A leucine wedged between a lysine and an arginine marks the middle of this largely helical site on a YdcH family protein from Thiotrichales. The binder was an antibody Fv. All structures and binding effects described here were computed, and none should be taken as a laboratory result.

Target: MFGESHDLAIEFPEYKERIHDLKMHDRHFAKLYDEHSEVDAQLHRIEQGIEVHADEFVETLKLRRLHLKDEMYGLIKQAAA

Starting Fv: VH: QVQLVQSGAEVKKPGSSVKVSCKASGGFIFLNFLSWVRQAPGQGLEWMGWIITSDGYMNYAQKFQGRVIITADESSNTAYMELNSLKSEDTAVYYCAKISFEPSDDSSGTITLWLDIWGQGTMVTVSS VL: DIVLTQTPLSLPVSLGDQASISCRSSQSLVDSKGKSFLHWYLQKPGQSPKLLIYKVSNRFSGVPDRFSGSGSGTDFTLKISRVEAEDLGVYFCSQGAPGRPITFGAGTKLELK

In silico complex, binder last:
């Protein structure tokens, strides 16, 4: 599906303020957030046909995006506790 | 503790279909990357396919291509495996299992996949 | 597909014995960094498989230290230093990666003499 967002704040709207705070004040979270954005942008270009890669590469990128999301979610939950 | 709880045993006739469910419970972790594996009586383990539940991306073993449909409902934290055109050779216990992996920091990183949490299994018997 | 060949297929033991199970891969399971990626599962009688060892030698949570894994490339070994009754069952080696199917060895049944 074109245009589907994997943005963290869209997936977890209840944590939007916490995500913003972590991005601004936690260096580790900010690095994860930036890397997730880069991978997501590349996957979007691949989905639109702008970049062409082998299936293994695309699957690896999808797994990296998943890992970054899971790690950031864990940090969000720790901060909320 | 995350647990994977599967739907109950089924008896089916050749040519019919079966749909097995797998629900994650008992933890704060979403079921996000999941595999289906089957085991015929007295036999080894056979991989059927996997799904990344958040984006619905799936990959099927060639043997099952065209007969298996793996889906997920992220809102209920439940995954499904549907096997069509059943044959007696499809008699087996069907397992769901959570896939884990370690990420790599570098561009040459190899991701390896292992199955760390398994459902209890669902016996599907196909008989005339 | 990567074929995993386990030997032996049946391993009769007495309690307290050391046991050794071999898994050989049809292709090298080492990445460009020299790391190998083979995993081991135990299926006890009447149970689902459970992860035992991942990435050759890492014991999963709750796995006793009498279990150890070693190997590289195409040849891998699972050892049990002193077999206990709860260790009886079928051991499977396995591998998986993006872009290829997950595969399993045929299994090694650890059973009493």

Binder residues are labelled HC (heavy chain) or LC (light chain), and unlabelled residues belong to the target. Numbering runs sequentially along each chain. Each variant was built on and compared with the template, the best design up to that point.

In the starting model, HC F33, I52, F101 and I111 and LC P98 surrounded the target's L63. On the polar rim, HC D55 formed salt bridges with K62 and R65, while HC Y57, HC N59 and the backbone of LC G99 hydrogen-bonded to E59.

HC P103K, in CDR-H3, was predicted to be strongly deleterious. The proline had rested against H67, and with lysine the complex could not be modelled reliably. A flexible, charged side chain may be a poor substitute for a ring that both packs and restrains the loop.

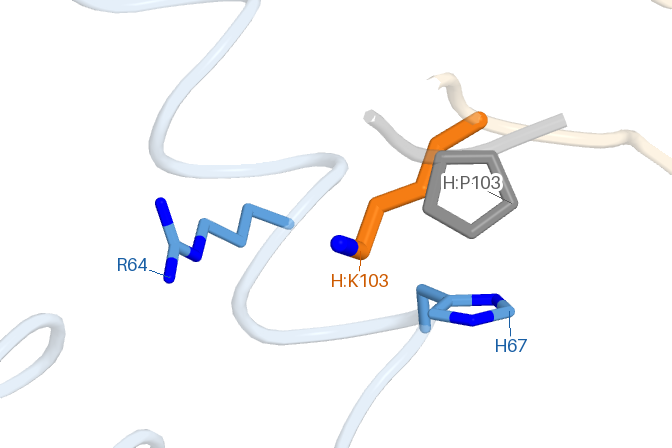
HC P103K near R64 and H67, with the old side chain in gray, the new one in orange and target residues in blue. Dashes in these pictures mark polar contacts in a single prediction; a bond that most other predictions lack is treated as absent in the text.

HC F30R, in CDR-H1, was predicted to be neutral. The phenylalanine had made no consistent contact, whereas arginine lay against Y73. That contact at the edge of the site apparently added little, and the template was unchanged.

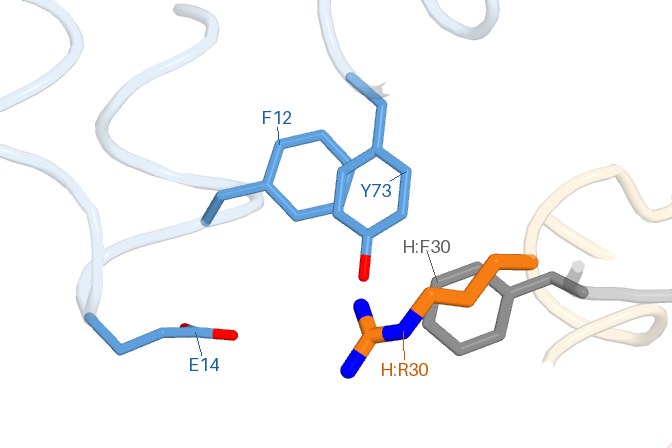
HC F30R with F12, E14 and Y73.

Combining HC F101Y and HC I111T in CDR-H3 had a large negative predicted effect. The phenylalanine had covered L63, L66 and H67, and the isoleucine T60 and L63, but the variant gave no dependable binding geometry. Both mutations brought hydroxyl groups to a hydrophobic patch, a plausible cost that could not be assigned to either alone.

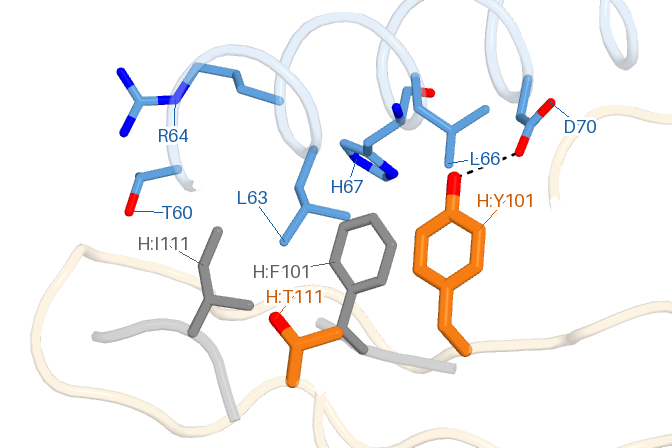
HC F101Y and HC I111T with T60, L63, L66 and H67.

With HC F33A and HC S54N, the modelled interaction got stronger. Alanine only grazed L63 and L66, where phenylalanine had packed. In CDR-H2, serine had hardly reached K69, but the longer asparagine lay against it and formed a hydrogen bond.

The surrounding contacts shifted too. HC L31 gained K69 and Y73, and HC W50 gained L63, while HC N32 lost its packing on L66 and its hydrogen bond to D70, and HC F101 lost L66. Removing the ring may have let the loops settle differently, though the two mutations were not tested separately. Both entered the template.

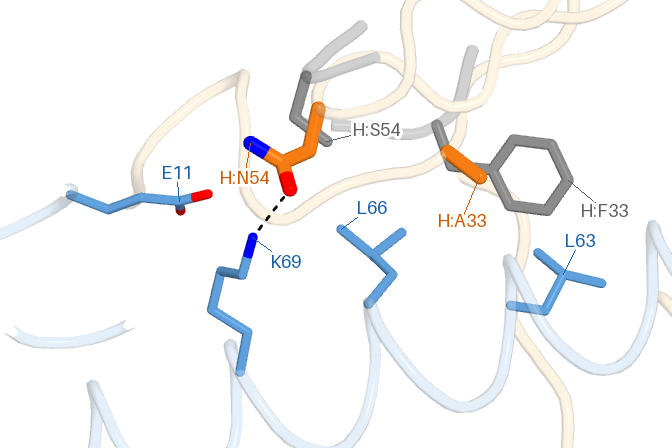
HC F33A and HC S54N with E11, L63, L66 and K69.

The predicted effect of HC A33S was sharply negative. Alanine had made only glancing contact with L63 and L66, yet serine left no reliable model of the complex. Since both phenylalanine and alanine had been accommodated here, polarity beside the leucines seemed a likelier problem than size.

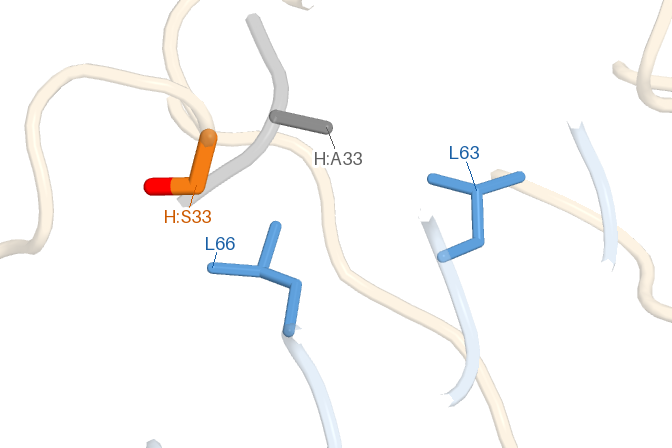
HC A33S beside L63 and L66.

HC F30V left the modelled interaction about as strong as before. In this template the phenylalanine just brushed L66, and valine instead packed against E11. As with arginine, a new peripheral contact brought no advantage, and the mutation was not kept.

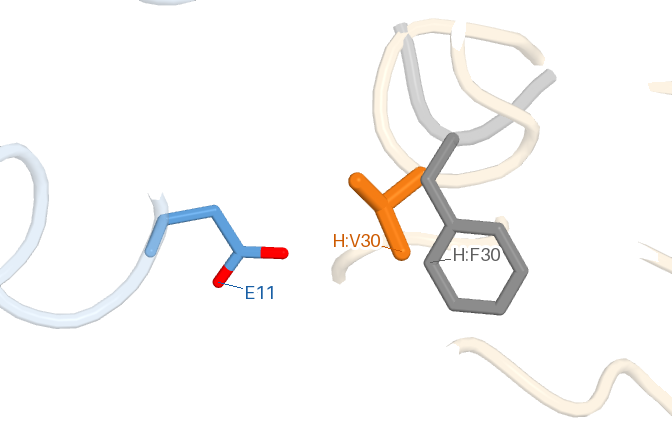
HC F30V beside E11.

HC P103G made the modelled interaction much weaker. The proline's contact with H67 gave way to a complex that could not be placed with confidence. Glycine and lysine differ greatly in size and charge, so their similar outcomes suggested that the proline ring itself mattered.

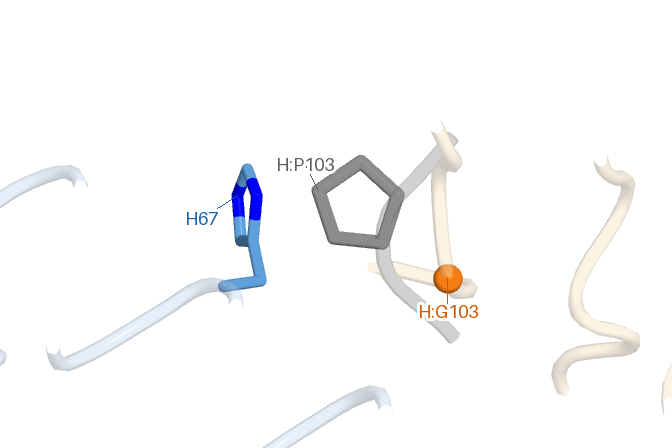
HC P103G beside H67.

For HC N59A, in CDR-H2, the predicted effect was negligible. The asparagine was only marginally in contact with the target's E59 in this template, as was the alanine, so there seemed little to lose. HC F30 picked up a contact with F12, but the template stayed as it was.

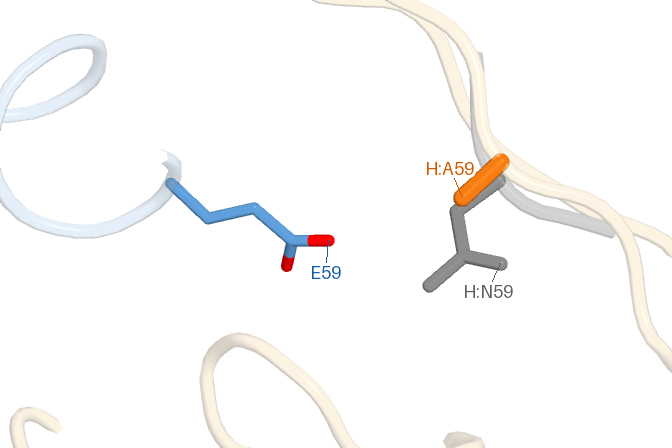
HC N59A beside the target's E59.

HC N32M, in CDR-H1, was predicted to be beneficial. Both side chains merely skimmed L66, and the contact gained was a distant one, between LC P98 and T60. Methionine may suit the neighborhood of a leucine better than an amide does, but the contacts did not explain the gain. This variant became the template.

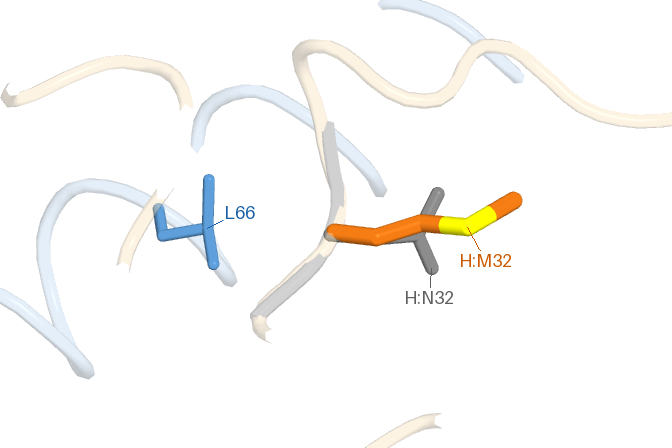
HC N32M beside L66.

HC I52L together with HC F101Y weakened the modelled interaction. In CDR-H2, isoleucine had spanned K62, L63 and L66, whereas leucine kept only K62. Tyrosine preserved the packing on L63 and H67 and added a hydrogen bond to the L63 backbone. That bond may not have offset the lost hydrophobic contact, or the hydroxyl may itself have been costly.

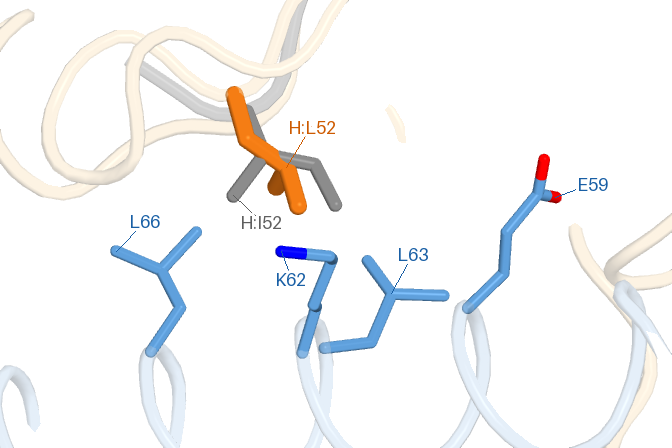
HC I52L with E59, K62, L63 and L66.

LC F60Y, in CDR-L2, made no appreciable difference to predicted binding. Neither ring had a lasting contact with the target, which probably explained the indifference. It was not carried forward.

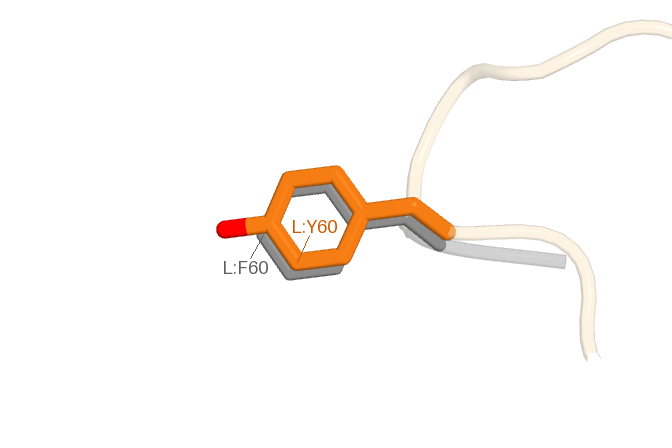
LC F60Y, with no target residue close enough to be drawn.

Pairing HC F101Y with LC P98A had a negative predicted effect. Tyrosine still packed on L63 and H67 and hydrogen-bonded to the backbone of both. In CDR-L3, however, proline had sat against E56, E59 and T60, and alanine made only faint contact with these and L63. Loss of that snug fit could have contributed.

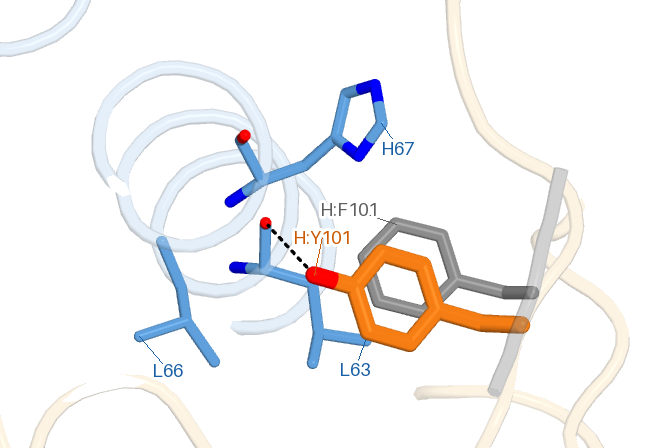
HC F101Y with L63, L66 and H67.

HC F101Y with HC T110V was predicted to be deleterious. Tyrosine again kept the ring contacts and bonded to the L63 backbone, while neither threonine nor valine at HC 110 engaged the target consistently. Elsewhere, packing was lost between HC F28 and Y73 and between HC N54 and K69. Tyrosine was the likelier cause, having fared poorly in every pairing, although valine could have altered the loop.

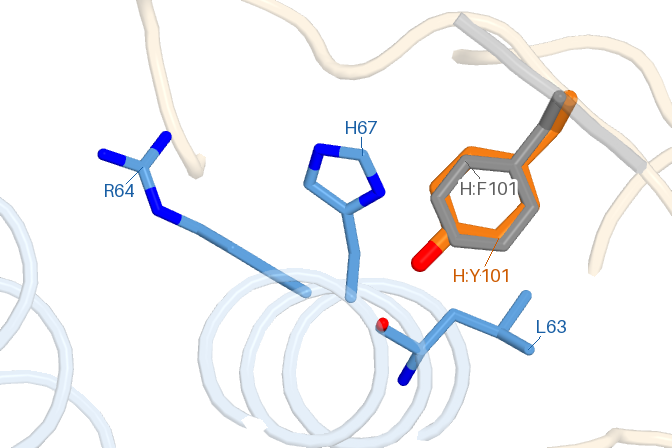
HC F101Y with L63, R64 and H67.

The modelled interaction got weaker with HC Y57Q and HC P103R. The CDR-H2 tyrosine had packed on E59 and K62 and hydrogen-bonded to E59, whereas glutamine packed and bonded only with K62. Arginine retained the proline's contact with H67, reached L68 and formed salt bridges with E35 and E71. HC N54 gained L66, and HC F28 lost Y73. The new charge pairs apparently did not make up for giving up the tyrosine, the proline or both.

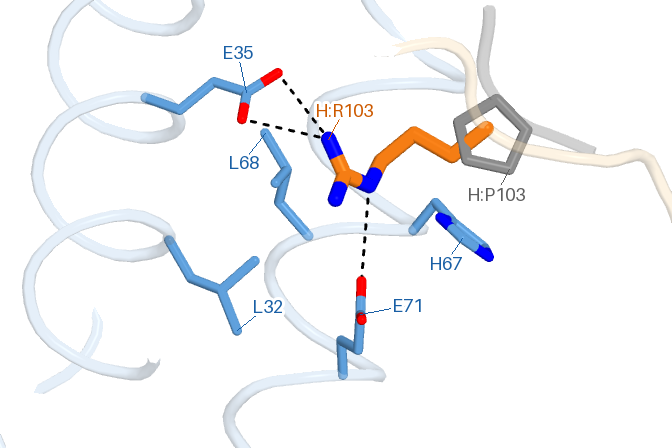
HC P103R with E35, H67, L68 and E71.

LC P98K had a strongly negative predicted effect. In place of the proline's packing on E56, E59 and T60, lysine formed salt bridges with E56 and E59, bonded to the E56 backbone and lay along E59, T60 and L63. Meanwhile, HC N59 lost the hydrogen bond it made to E59 in this template, and HC N54 stopped packing on K69. Despite matching the local charge, lysine may have disturbed a fit that depended on the compact proline.

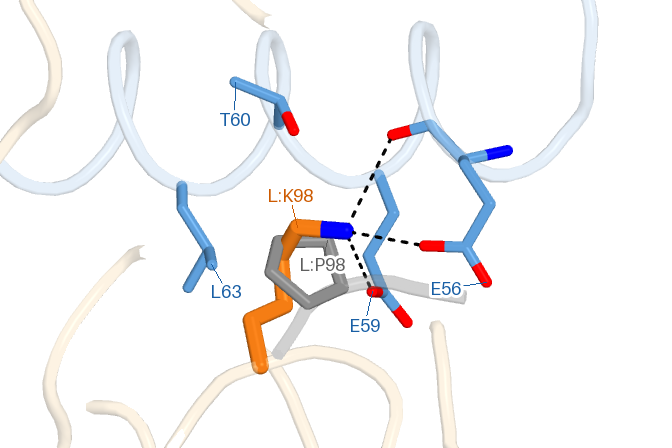
LC P98K with E56, E59, T60 and L63.

HC I52L combined with LC G99Y was predicted to be deleterious. This time leucine kept the isoleucine's contacts with K62, L63 and L66. Tyrosine retained the glycine's backbone bond to E59, packed on the target's D55, E56 and E59, and hydrogen-bonded to that aspartate. LC P98 gained L63, but HC N59 lost its bond to E59. The mostly richer contacts did not account for the decline, and neither mutation was isolated.

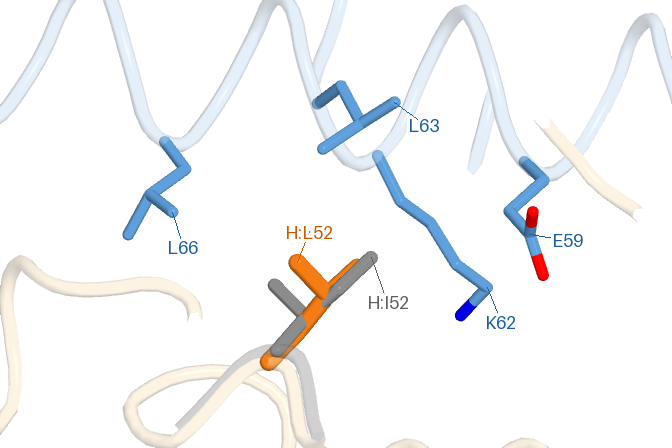
HC I52L with K62, L63 and L66.

With HC L31V and HC I111F, the predicted effect was negative. The CDR-H1 leucine had reached F12, K69, D70 and Y73, but the shorter valine held only K69 and D70. Phenylalanine kept the isoleucine's contact with T60 and added L63. Losing the target's aromatic residues was a plausible cost, though the bulkier ring might also have crowded the interface.

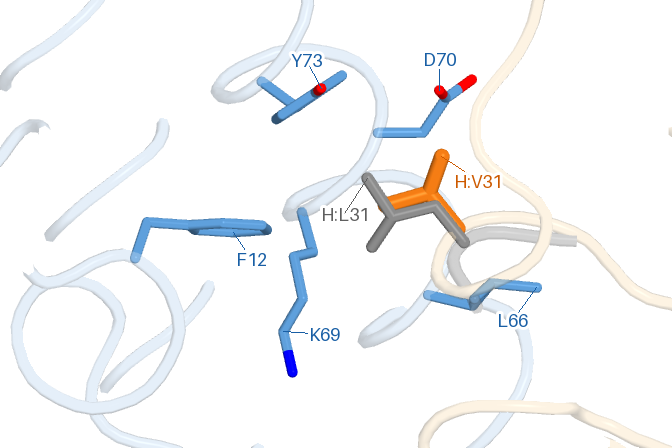
HC L31V with F12, K69, D70 and Y73.

The best design overall carried HC N32M, F33A and S54N. Its predicted binding was far better than that of the starting Fv, with moderate confidence in the modelled interface.

Final Fv: VH: QVQLVQSGAEVKKPGSSVKVSCKASGGFIFLMALSWVRQAPGQGLEWMGWIITNDGYMNYAQKFQGRVIITADESSNTAYMELNSLKSEDTAVYYCAKISFEPSDDSSGTITLWLDIWGQGTMVTVSS VL: DIVLTQTPLSLPVSLGDQASISCRSSQSLVDSKGKSFLHWYLQKPGQSPKLLIYKVSNRFSGVPDRFSGSGSGTDFTLKISRVEAEDLGVYFCSQGAPGRPITFGAGTKLELK

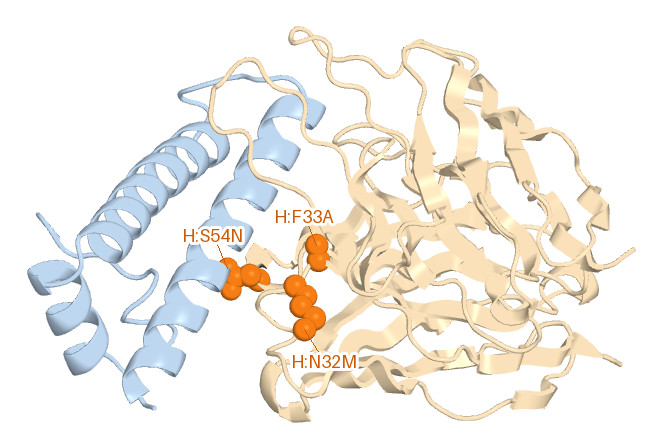
The final complex, with the target in pale blue, the binder in pale orange and side chains that differ from the start as orange spheres.

For this target, the predictions favored nonpolar coverage of L63, L66 and H67 by HC W50, I52, F101 and P103, with HC I111 and LC P98 against T60. Nearby, they favored methionine at HC 32 and, in combination with HC N54, alanine at HC 33. At the edge, HC F28 and L31 covered F12 and Y73. The rim suited polar partners: the HC N54 amide for E11 and K69, the HC D55 carboxylate for K62 and R65, and HC Y57 and the LC G99 backbone for E59. HC 30, HC 59 and LC 60 tolerated the substitutions tried.

The predictions argued against replacing HC P103 or LC P98, even when salt bridges resulted, and against serine at HC 33. Tyrosine at HC 101 and leucine at HC 52 were also disfavored, though seen only alongside other mutations. Preserving the close nonpolar fit around L63 appeared to matter more than adding polar contacts.